Scientist: The target is an SMI1/KNR4 family protein from Streptomyces, possibly a single domain of it: MWDDDSEGEYTPLTPSLEQFLTSFVLQETVFGCRNLATTSEPAALPDQSIPLWLDGWYVFEEPSHSFWSVDSALVADISGTRWIGWNGPDAPSAELGKLQMIRG

The starting design is a 65-residue minibinder: SRKRIKRLARKLVKLAKKVTKFVGKEFDHDGFVKDFERAIKRLEKDKGVSKEEIRIFREILNELR

This is the structural model for those sequences.
Amino acid sequence: MWDDDSEGEYTPLTPSLEQFLTSFVLQETVFGCRNLATTSEPAALPDQSIPLWLDGWYVFEEPSHSFWSVDSALVADISGTRWIGWNGPDAPSAELGKLQMIRG
Amino acid sequence: SRKRIKRLARKLVKLAKKVTKFVGKEFDHDGFVKDFERAIKRLEKDKGVSKEEIRIFREILNELR
């Protein structure tokens, strides 16, 4: 829950509300990048990856969503499929899987 | 409450700006609002999302406009 109001007034955030808002922003940003690639064979994430939203404690929710940043790219793992978005001229140098370019 | 909805809307925009800046894009507020409304409409068709959650999302949308 990413909003906790201690002033005695609150709108409780349910997991579904926080899940939707966070996933919406991250997903729209990945898919809105100038360059977009995908793979159904994701490799292990490199050591420099920074988790932004992990679905580890959401194992009971579907679909599964996890997001990282890697070398100025955004990576989304959604139900076993990995999507990679970036806007710069160079693809991320890290090995993220056998990528198929969608846009760029 | 109205105060809490405004706080949620501000946090949502702050997150969106941070992530779009990270990927080297300029934040497009009007586009973001349109995309958010489109996502809410899709969720309204999904019977797994409660009416109360939809109400909250639409209140947030109104604050973003």
């Amino acid at each position: 829950m990413w909003d906790d109001d201690s002033e005695g007034e609150y709108t409780p955030l349910t997991p579904s509300l926080e899940q939707f808002l966070t996933s919406f922003v991250l997903q729209e940003t990945v898919f809105g990048c100038r360059n977009l690639a995908t793979t159904s064979e994701p490799a292990a994430l490199p050591d420099q990856s920074i988790p932004l939203w992990l679905d580890g404690w959401y194992v009971f929710e579907e679909p599964s969503h996890s997001f990282w940043s890697v070398d100025s790219a955004l990576v989304a793992d959604i139900s076993g499929t990995r999507w990679i978005g970036w806007n710069g001229p160079d693809a991320p140098s890290a090995e993220l899987g056998k990528l198929q370019m969608i846009r760029g | 409450s109205r105060k809490r909805i405004k706080r949620l809307a501000r946090k949502l925009v702050k997150l969106a700006k941070k992530v779009t800046k990270f990927v080297g894009k300029e934040f497009d507020h009007d586009g973001f609002v349109k995309d958010f409304e489109r996502a809410i409409k899709r969720l309204e068709k999904d019977k797994g999302v409660s009416k109360e959650e939809i109400r909250i999302f639409r209140e947030i949308l109104n604050e973003l406009r």

Where do they meet?

Colleague: The binder's three helices cover a largely hydrophobic target helix bearing Leu17, Phe20, Leu21, Phe24 and Val25. The end of binder helix 1 reaches toward target Cys33, Leu74 and Asn87. All structures and binding effects here are computed, not measured.

Scientist: Taking the best design so far as the parent each time, what about Leu12→Arg/Phe22→Trp/Glu53→Asp? Binder Leu12 contacts target Leu21 and Val25, Phe22 contacts Ser69, Ser72 and Leu74, and Glu53 hydrogen-bonds to Ser16.

Colleague: It is expected to hurt, and no reliable pose emerges. Arginine may suit that hydrophobic patch poorly, but any of the substitutions could be responsible.

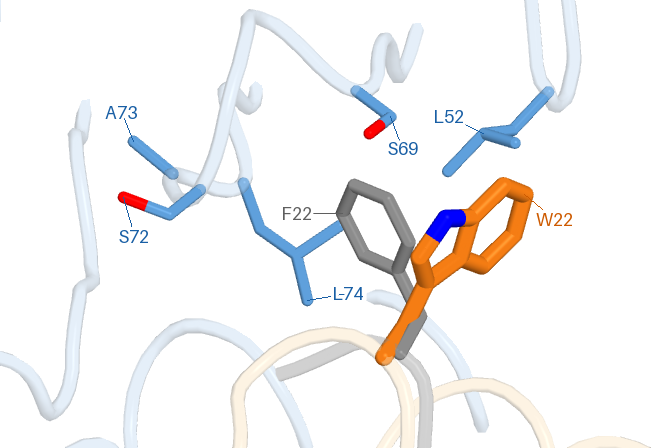
Binder Phe22→Trp near target Ser69, Ser72 and Leu74, with the old side chain gray, the new one orange and target residues blue. Only one of the repeated predictions is pictured each time, with dashes for its possible hydrogen bonds; a bond that most other predictions lack is treated as absent in the text.

Scientist: And Arg7→Leu/Ala16→Ile/Val19→Asn, in helix 1? Arg7 forms a salt bridge with target Asp5, Ala16 touches Val25, and Val19 meets Leu26 and Thr29.

Colleague: That variant comes out behind in the prediction, with its placement uncertain. Losing a charge pair, crowding Val25 or putting an amide against leucine could each contribute.

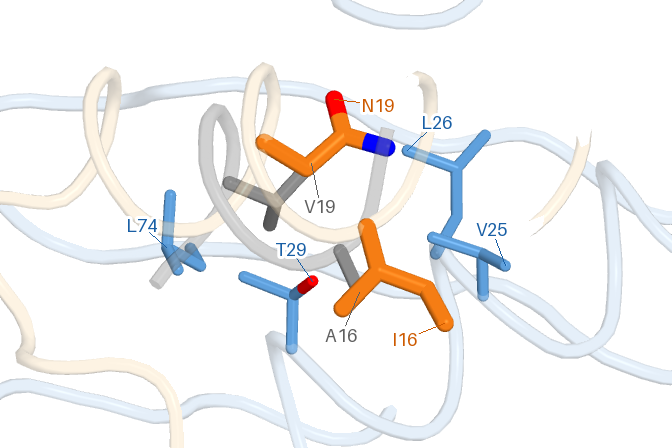
Val19→Asn and Ala16→Ile beside target Val25, Leu26 and Thr29.

Scientist: Asp46→Ala changes a binder loop residue with no lasting target contact. Does it matter?

Colleague: It is predicted to impair binding, and the pose becomes unreliable. The contacts offer no explanation.

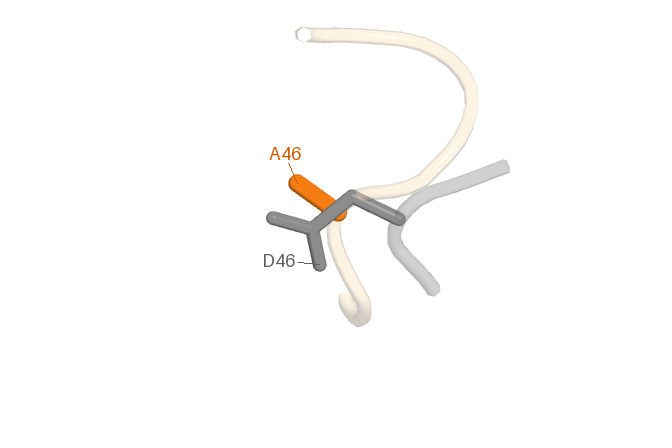
Asp46→Ala overlaid on the parent's pose, with no target residue near enough to draw.

Scientist: What of Leu12→Ala/Phe22→Leu/Val23→Thr? Besides the contacts we covered, binder Val23 rests on target Thr29, Cys33 and Leu74, with a backbone hydrogen bond to Asn87.

Colleague: This is predicted to improve binding greatly and becomes the parent. The binder shifts, leaving Ala12 and Leu22 only grazing the target. Thr23 keeps Cys33, Leu74 and the backbone bond, and adds a hydrogen bond to Asn87. Binder Leu8 gains target Leu21, and Lys11 pairs with Glu18. Threonine offers valine's shape with a hydroxyl, which may suit this partly polar spot, though the substitutions share the credit.

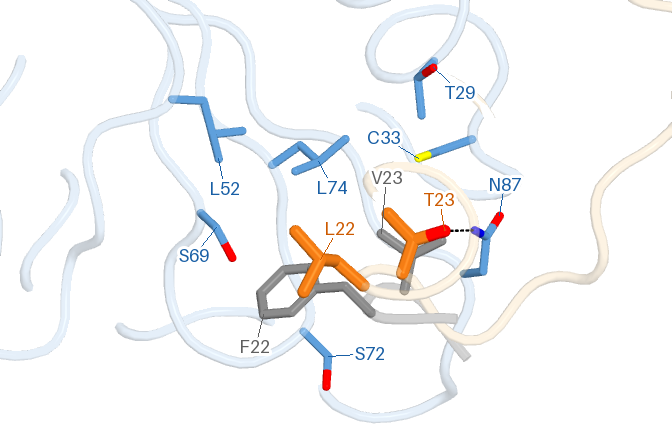
Val23→Thr and Phe22→Leu among target Cys33, Leu74 and Asn87.

Scientist: How about Lys14→Gln/Val19→Ile/Phe32→His? Binder Lys14 has no steady partner, Val19 now touches target Thr29, and Phe32, in helix 2, covers Phe24 and Val25.

Colleague: The variant is predicted to be very damaging and has no dependable pose. Polar histidine may replace phenylalanine poorly on that hydrophobic surface, or isoleucine may crowd its neighbors.

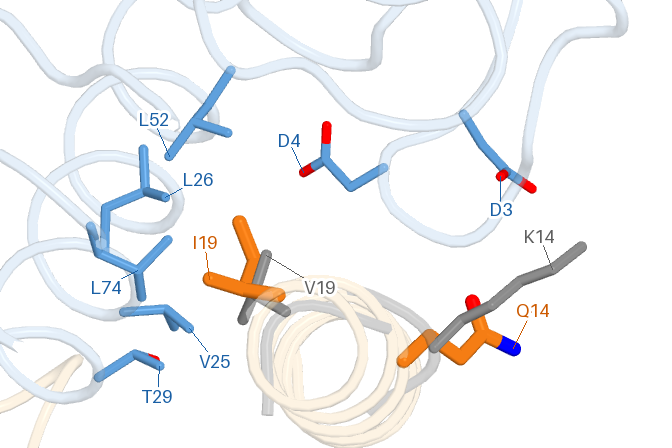
Val19→Ile and Lys14→Gln, with target Asp3, Asp4, Leu26 and Thr29.

Scientist: And Arg4→Tyr/Ala12→Leu/Leu22→Ile? Binder Arg4 hydrogen-bonds to target Thr14, Ala12 brushes Leu21 and Val25, and Leu22 skims the area around Ser69.

Colleague: It is predicted to be tolerated, with no clear gain, so the parent stays. Tyr4 touches Thr14, Leu12 regains its packing, and Ile22 meets Ser69. But the pose moves, costing Thr23's backbone bond and Phe32's contact with target Phe24. Gains and losses may cancel.

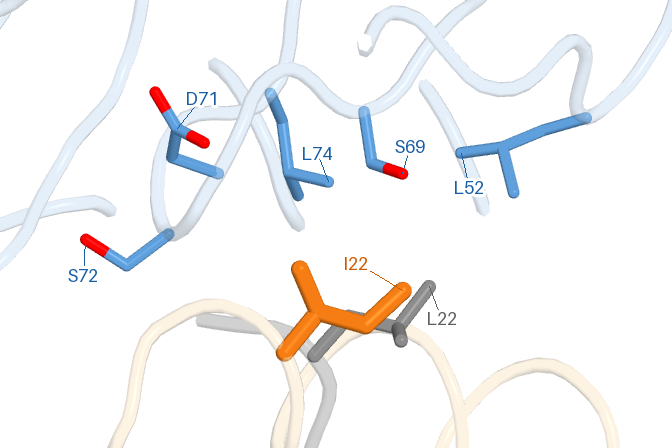
Leu22→Ile near target Leu52, Ser69 and Leu74.

Scientist: What about Arg4→Ile/Leu8→Glu/Ala12→Val? Alongside those same Arg4 and Ala12 contacts, binder Leu8 lies against target Leu17, Glu18 and Leu21.

Colleague: This combination is predicted to destabilize the complex. Ile4 loses the Thr14 bond, Val12 makes only glancing contact, and Glu8 touches Leu13 while sitting near negatively charged Glu18. The lost bond and packing may add up.

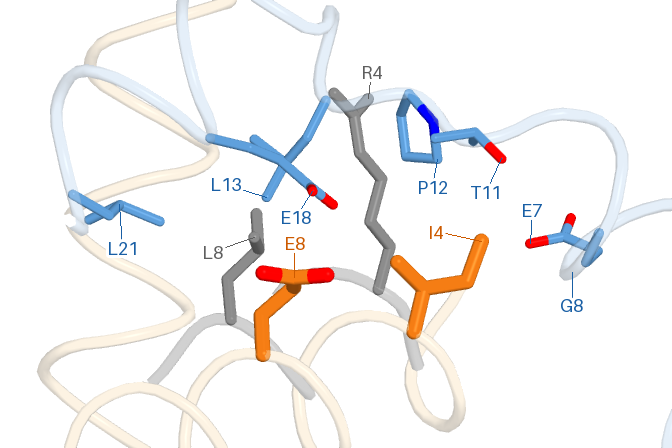
Leu8→Glu and Arg4→Ile near target Thr11, Leu13 and Glu18.

Scientist: Ile56→Glu alters a helix 3 residue resting on target Leu17. What happens?

Colleague: It is predicted to be advantageous and is carried forward. Glu56 still touches Leu17, presumably through its methylene groups. Binder Ala16 regains target Val25, and Ile60 gains Leu21 as Leu8 loses it. The benefit may lie in this resettling, since no new charge pair appears.

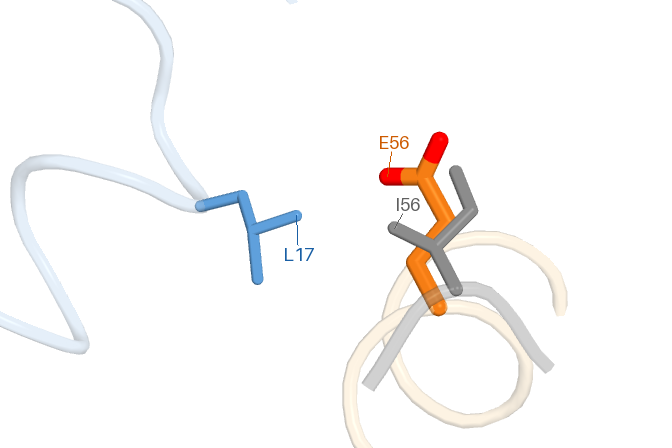
Ile56→Glu beside target Leu17.

Scientist: And Val19→Ala, where the valine contacts target Thr29?

Colleague: It comes out far behind in the prediction. Ala19 touches Thr29 and Leu74, but the binder shifts. Its Arg38 pairs with target Glu28, while the Ala16–Val25 and Phe32–Phe24 contacts and Thr23's backbone bond disappear. The cost probably reflects that rearrangement more than alanine itself.

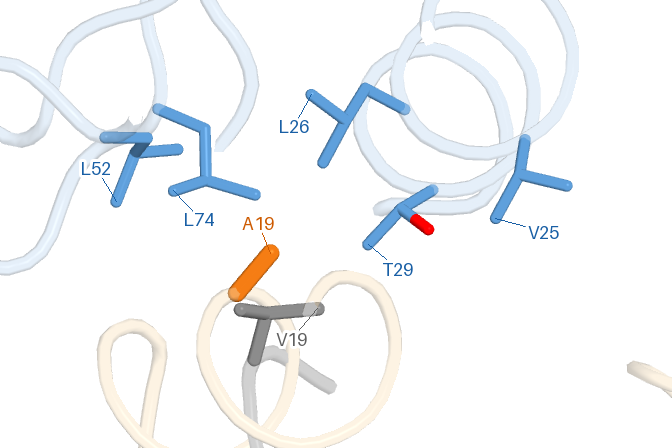
Val19→Ala near target Thr29 and Leu74.

Scientist: Lys11→Asp reverses the charge of the residue paired with target Glu18. What is the effect?

Colleague: Predicted binding is about unchanged, and the parent stays. Asp11 has no steady partner, so that salt bridge seems dispensable.

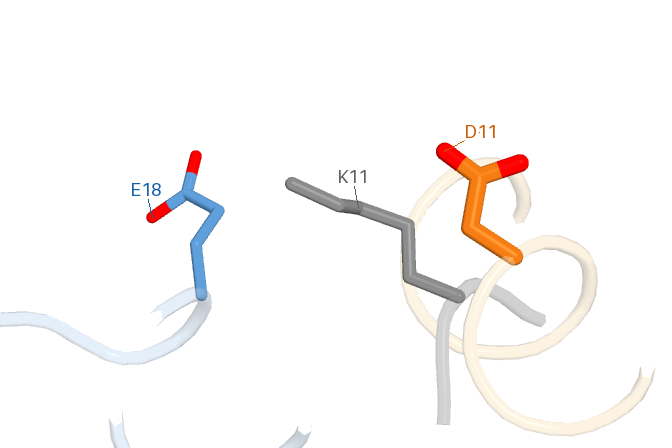
Lys11→Asp beside target Glu18.

Scientist: What about Ile60→Val, in helix 3? The isoleucine contacts target Leu17 and Leu21.

Colleague: That is expected to hurt badly. Val60 loses both leucines and the pose shifts, with an Arg38–Glu28 salt bridge again failing to compensate. Isoleucine's extra carbon apparently provides the reach needed here.

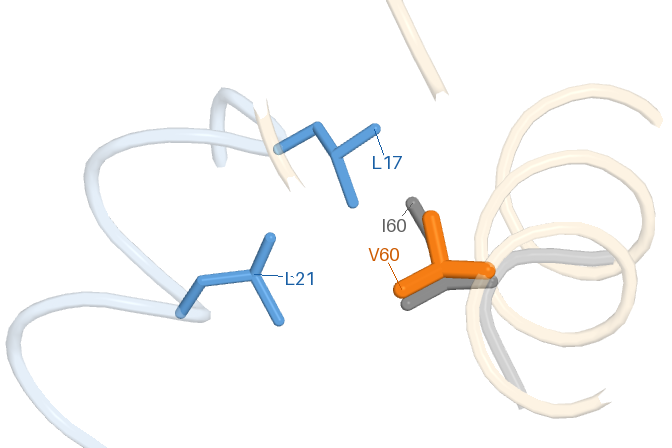
Ile60→Val facing target Leu17 and Leu21.

Scientist: And Lys11→Ile/Phe32→Tyr/Phe57→Gln? Binder Lys11 pairs with target Glu18, Phe32 covers Phe24 and Val25, and Phe57 lies on Leu17 and Phe20.

Colleague: The variant is predicted to impair binding severely, and no trustworthy pose is found. Since Lys11 seems dispensable, suspicion falls on the polar groups replacing or extending the phenylalanine rings.

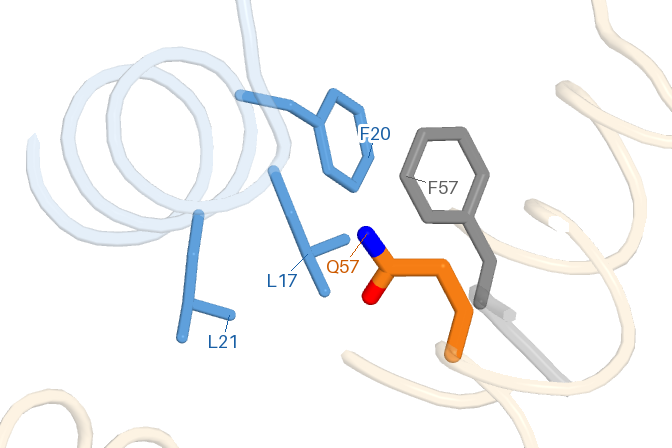
Phe57→Gln near target Leu17, Phe20 and Leu21.

Scientist: How does Leu8→Glu fare alone? In this parent, the leucine touches target Leu17 and Glu18.

Colleague: It is predicted to be tolerated, but isn't kept. Glu8 holds on to Leu17 despite Glu18's nearby charge, and binder Arg4 also reaches Leu17. Repulsion alone therefore seems unlikely to explain the earlier variant containing Glu8.

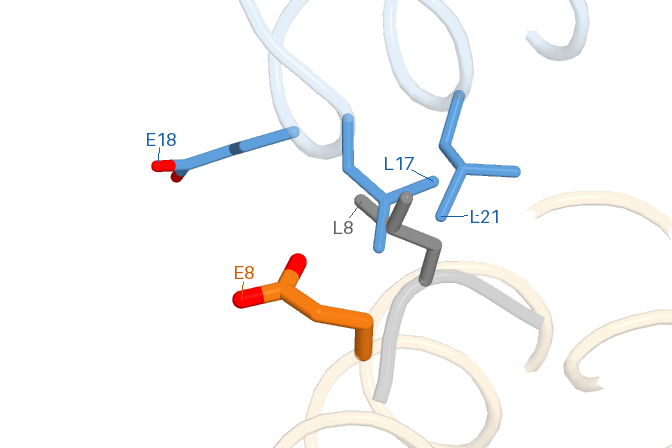
Leu8→Glu near target Leu17 and Glu18.

Scientist: What of Ile5→Thr/Phe36→Trp/Ala39→Val? Binder Ile5 grazes target Leu17, Phe36 sits on Phe20, Leu21 and Phe24, and Ala39 touches Phe24.

Colleague: It comes out behind in the prediction. Thr5 loses contact, while Trp36 and Val39 keep the same partners. Extra bulk in helix 2 may fit less well, though the contacts don't settle it.

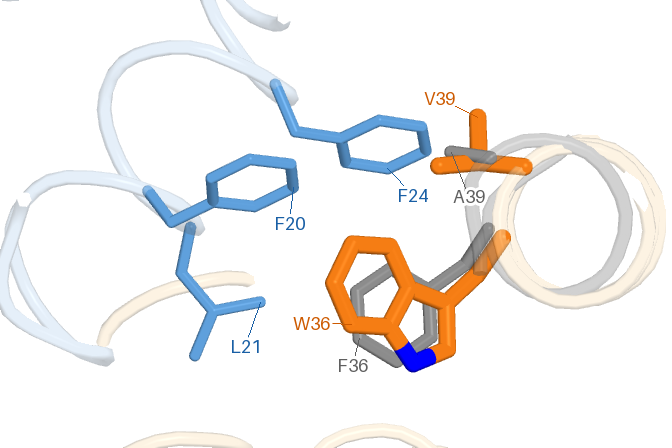
Phe36→Trp and Ala39→Val against target Phe20, Leu21 and Phe24.

Scientist: And Thr23→His/Lys25→Ser/Asp46→Phe? Binder Thr23 bonds to target Asn87, loop residue Lys25 touches Asn87 and bonds to Gly32's backbone, and Asp46 has no steady partner.

Colleague: This is predicted to destabilize the complex greatly, leaving the pose unresolved. Disturbing the Asn87 contacts is a plausible cause, but replacing Asp46 was also unfavorable earlier.

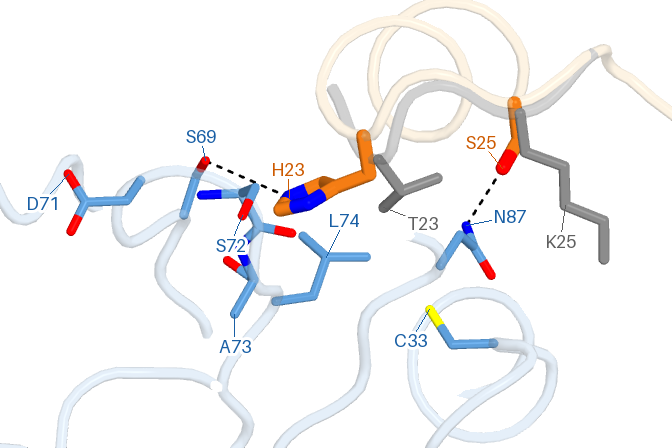
Thr23→His and Lys25→Ser near target Cys33, Leu74 and Asn87.

Scientist: What about Val19→Phe/Phe36→Trp/Phe57→Ile? Binder Val19 meets target Thr29, while the phenylalanines cover the stretch from Leu17 to Phe24.

Colleague: A large loss of binding is predicted. Phe19 reaches Val25, Leu26, Thr29 and Leu52, but the binder shifts. Trp36 and Ile57 lose target Phe20, and binder Leu15 and Ala16 lose Val25. The added contacts seem to come at the expense of central packing.

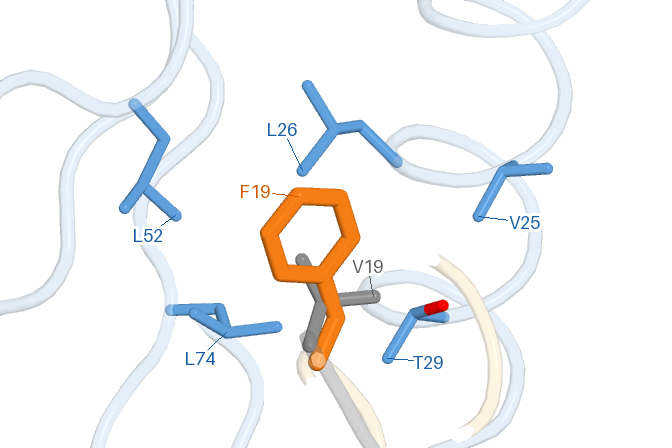
Val19→Phe among target Val25, Leu26, Thr29 and Leu52.

Scientist: And Val19→Ala/Phe36→Tyr/Glu59→Met? Again Val19 touches target Thr29 and Phe36 touches Phe20, Leu21 and Phe24, while binder Glu59, in helix 3, has no steady partner.

Colleague: It is expected to help and becomes the parent. Ala19 and Tyr36 keep those contacts, and Met59 makes no lasting ones. The pose shifts so that binder Leu22 settles against target Leu52 and Leu74, which may explain the gain. Val19→Ala was very unfavorable alone, so its effect appears to depend on the accompanying substitutions.

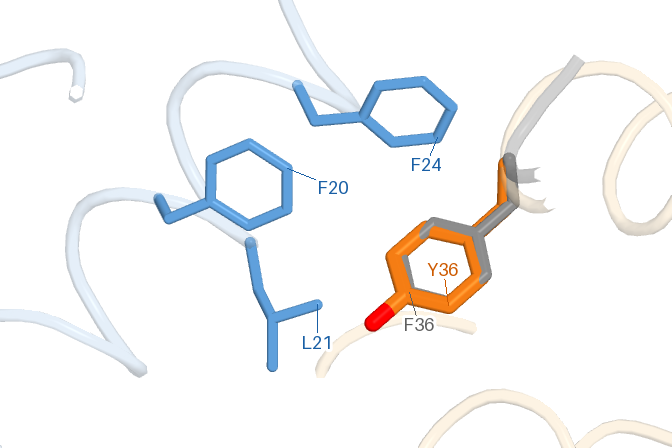
Phe36→Tyr against target Phe20, Leu21 and Phe24.

Scientist: What about Thr23→Tyr? The threonine rests on target Cys33 and Leu74 and bonds to Asn87.

Colleague: It is predicted to be very damaging, with no credible pose. Tyrosine also has a hydroxyl, but its ring probably won't fit where threonine does.

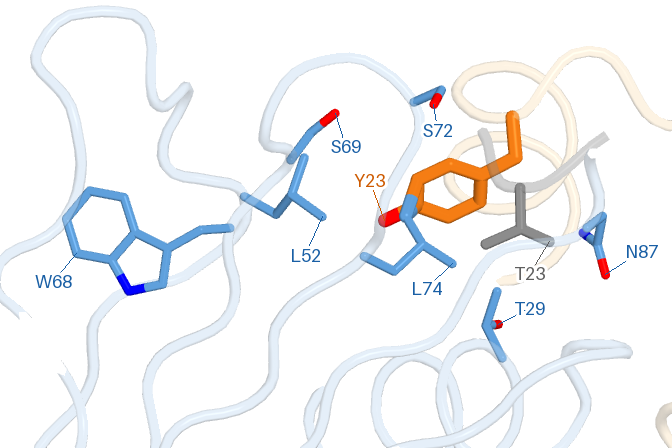
Thr23→Tyr near target Thr29, Leu74 and Asn87.

Scientist: Which design is best overall?

Colleague: The one carrying Leu12→Ala/Val19→Ala/Phe22→Leu/Val23→Thr/Phe36→Tyr/Ile56→Glu/Glu59→Met. It has a confidently modelled interface and comes out far ahead of the start in the prediction: SRKRIKRLARKAVKLAKKATKLTGKEFDHDGFVKDYERAIKRLEKDKGVSKEEIREFRMILNELR

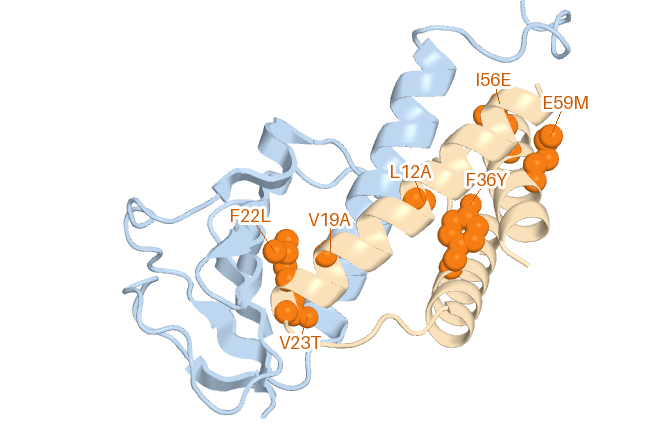
The final complex, with the target pale blue, the binder pale orange and side chains differing from the start as orange spheres.

Scientist: So what does this target want from a binder?

Colleague: The predictions favor hydrophobic coverage of target Leu17, Phe20, Leu21, Phe24 and Val25. On the binder, that means phenylalanine at 32 and 57, tyrosine or phenylalanine at 36, and isoleucine's reach at 60, with glutamate welcome at 56. Near target Leu74 and Asn87, they favor leucine at 22 and a compact hydrogen-bonding threonine at 23. Position 19 seems to need a small side chain matched to the pose, while 8 and 11 are forgiving.

They argue against a bulky residue at 23, shortening 60 or replacing Asp46. From combined substitutions only, they also discourage tryptophan at 36 and polar replacements at 32 and 57. Throughout, preserving the packing and the Asn87 bonds appears to matter more than adding salt bridges.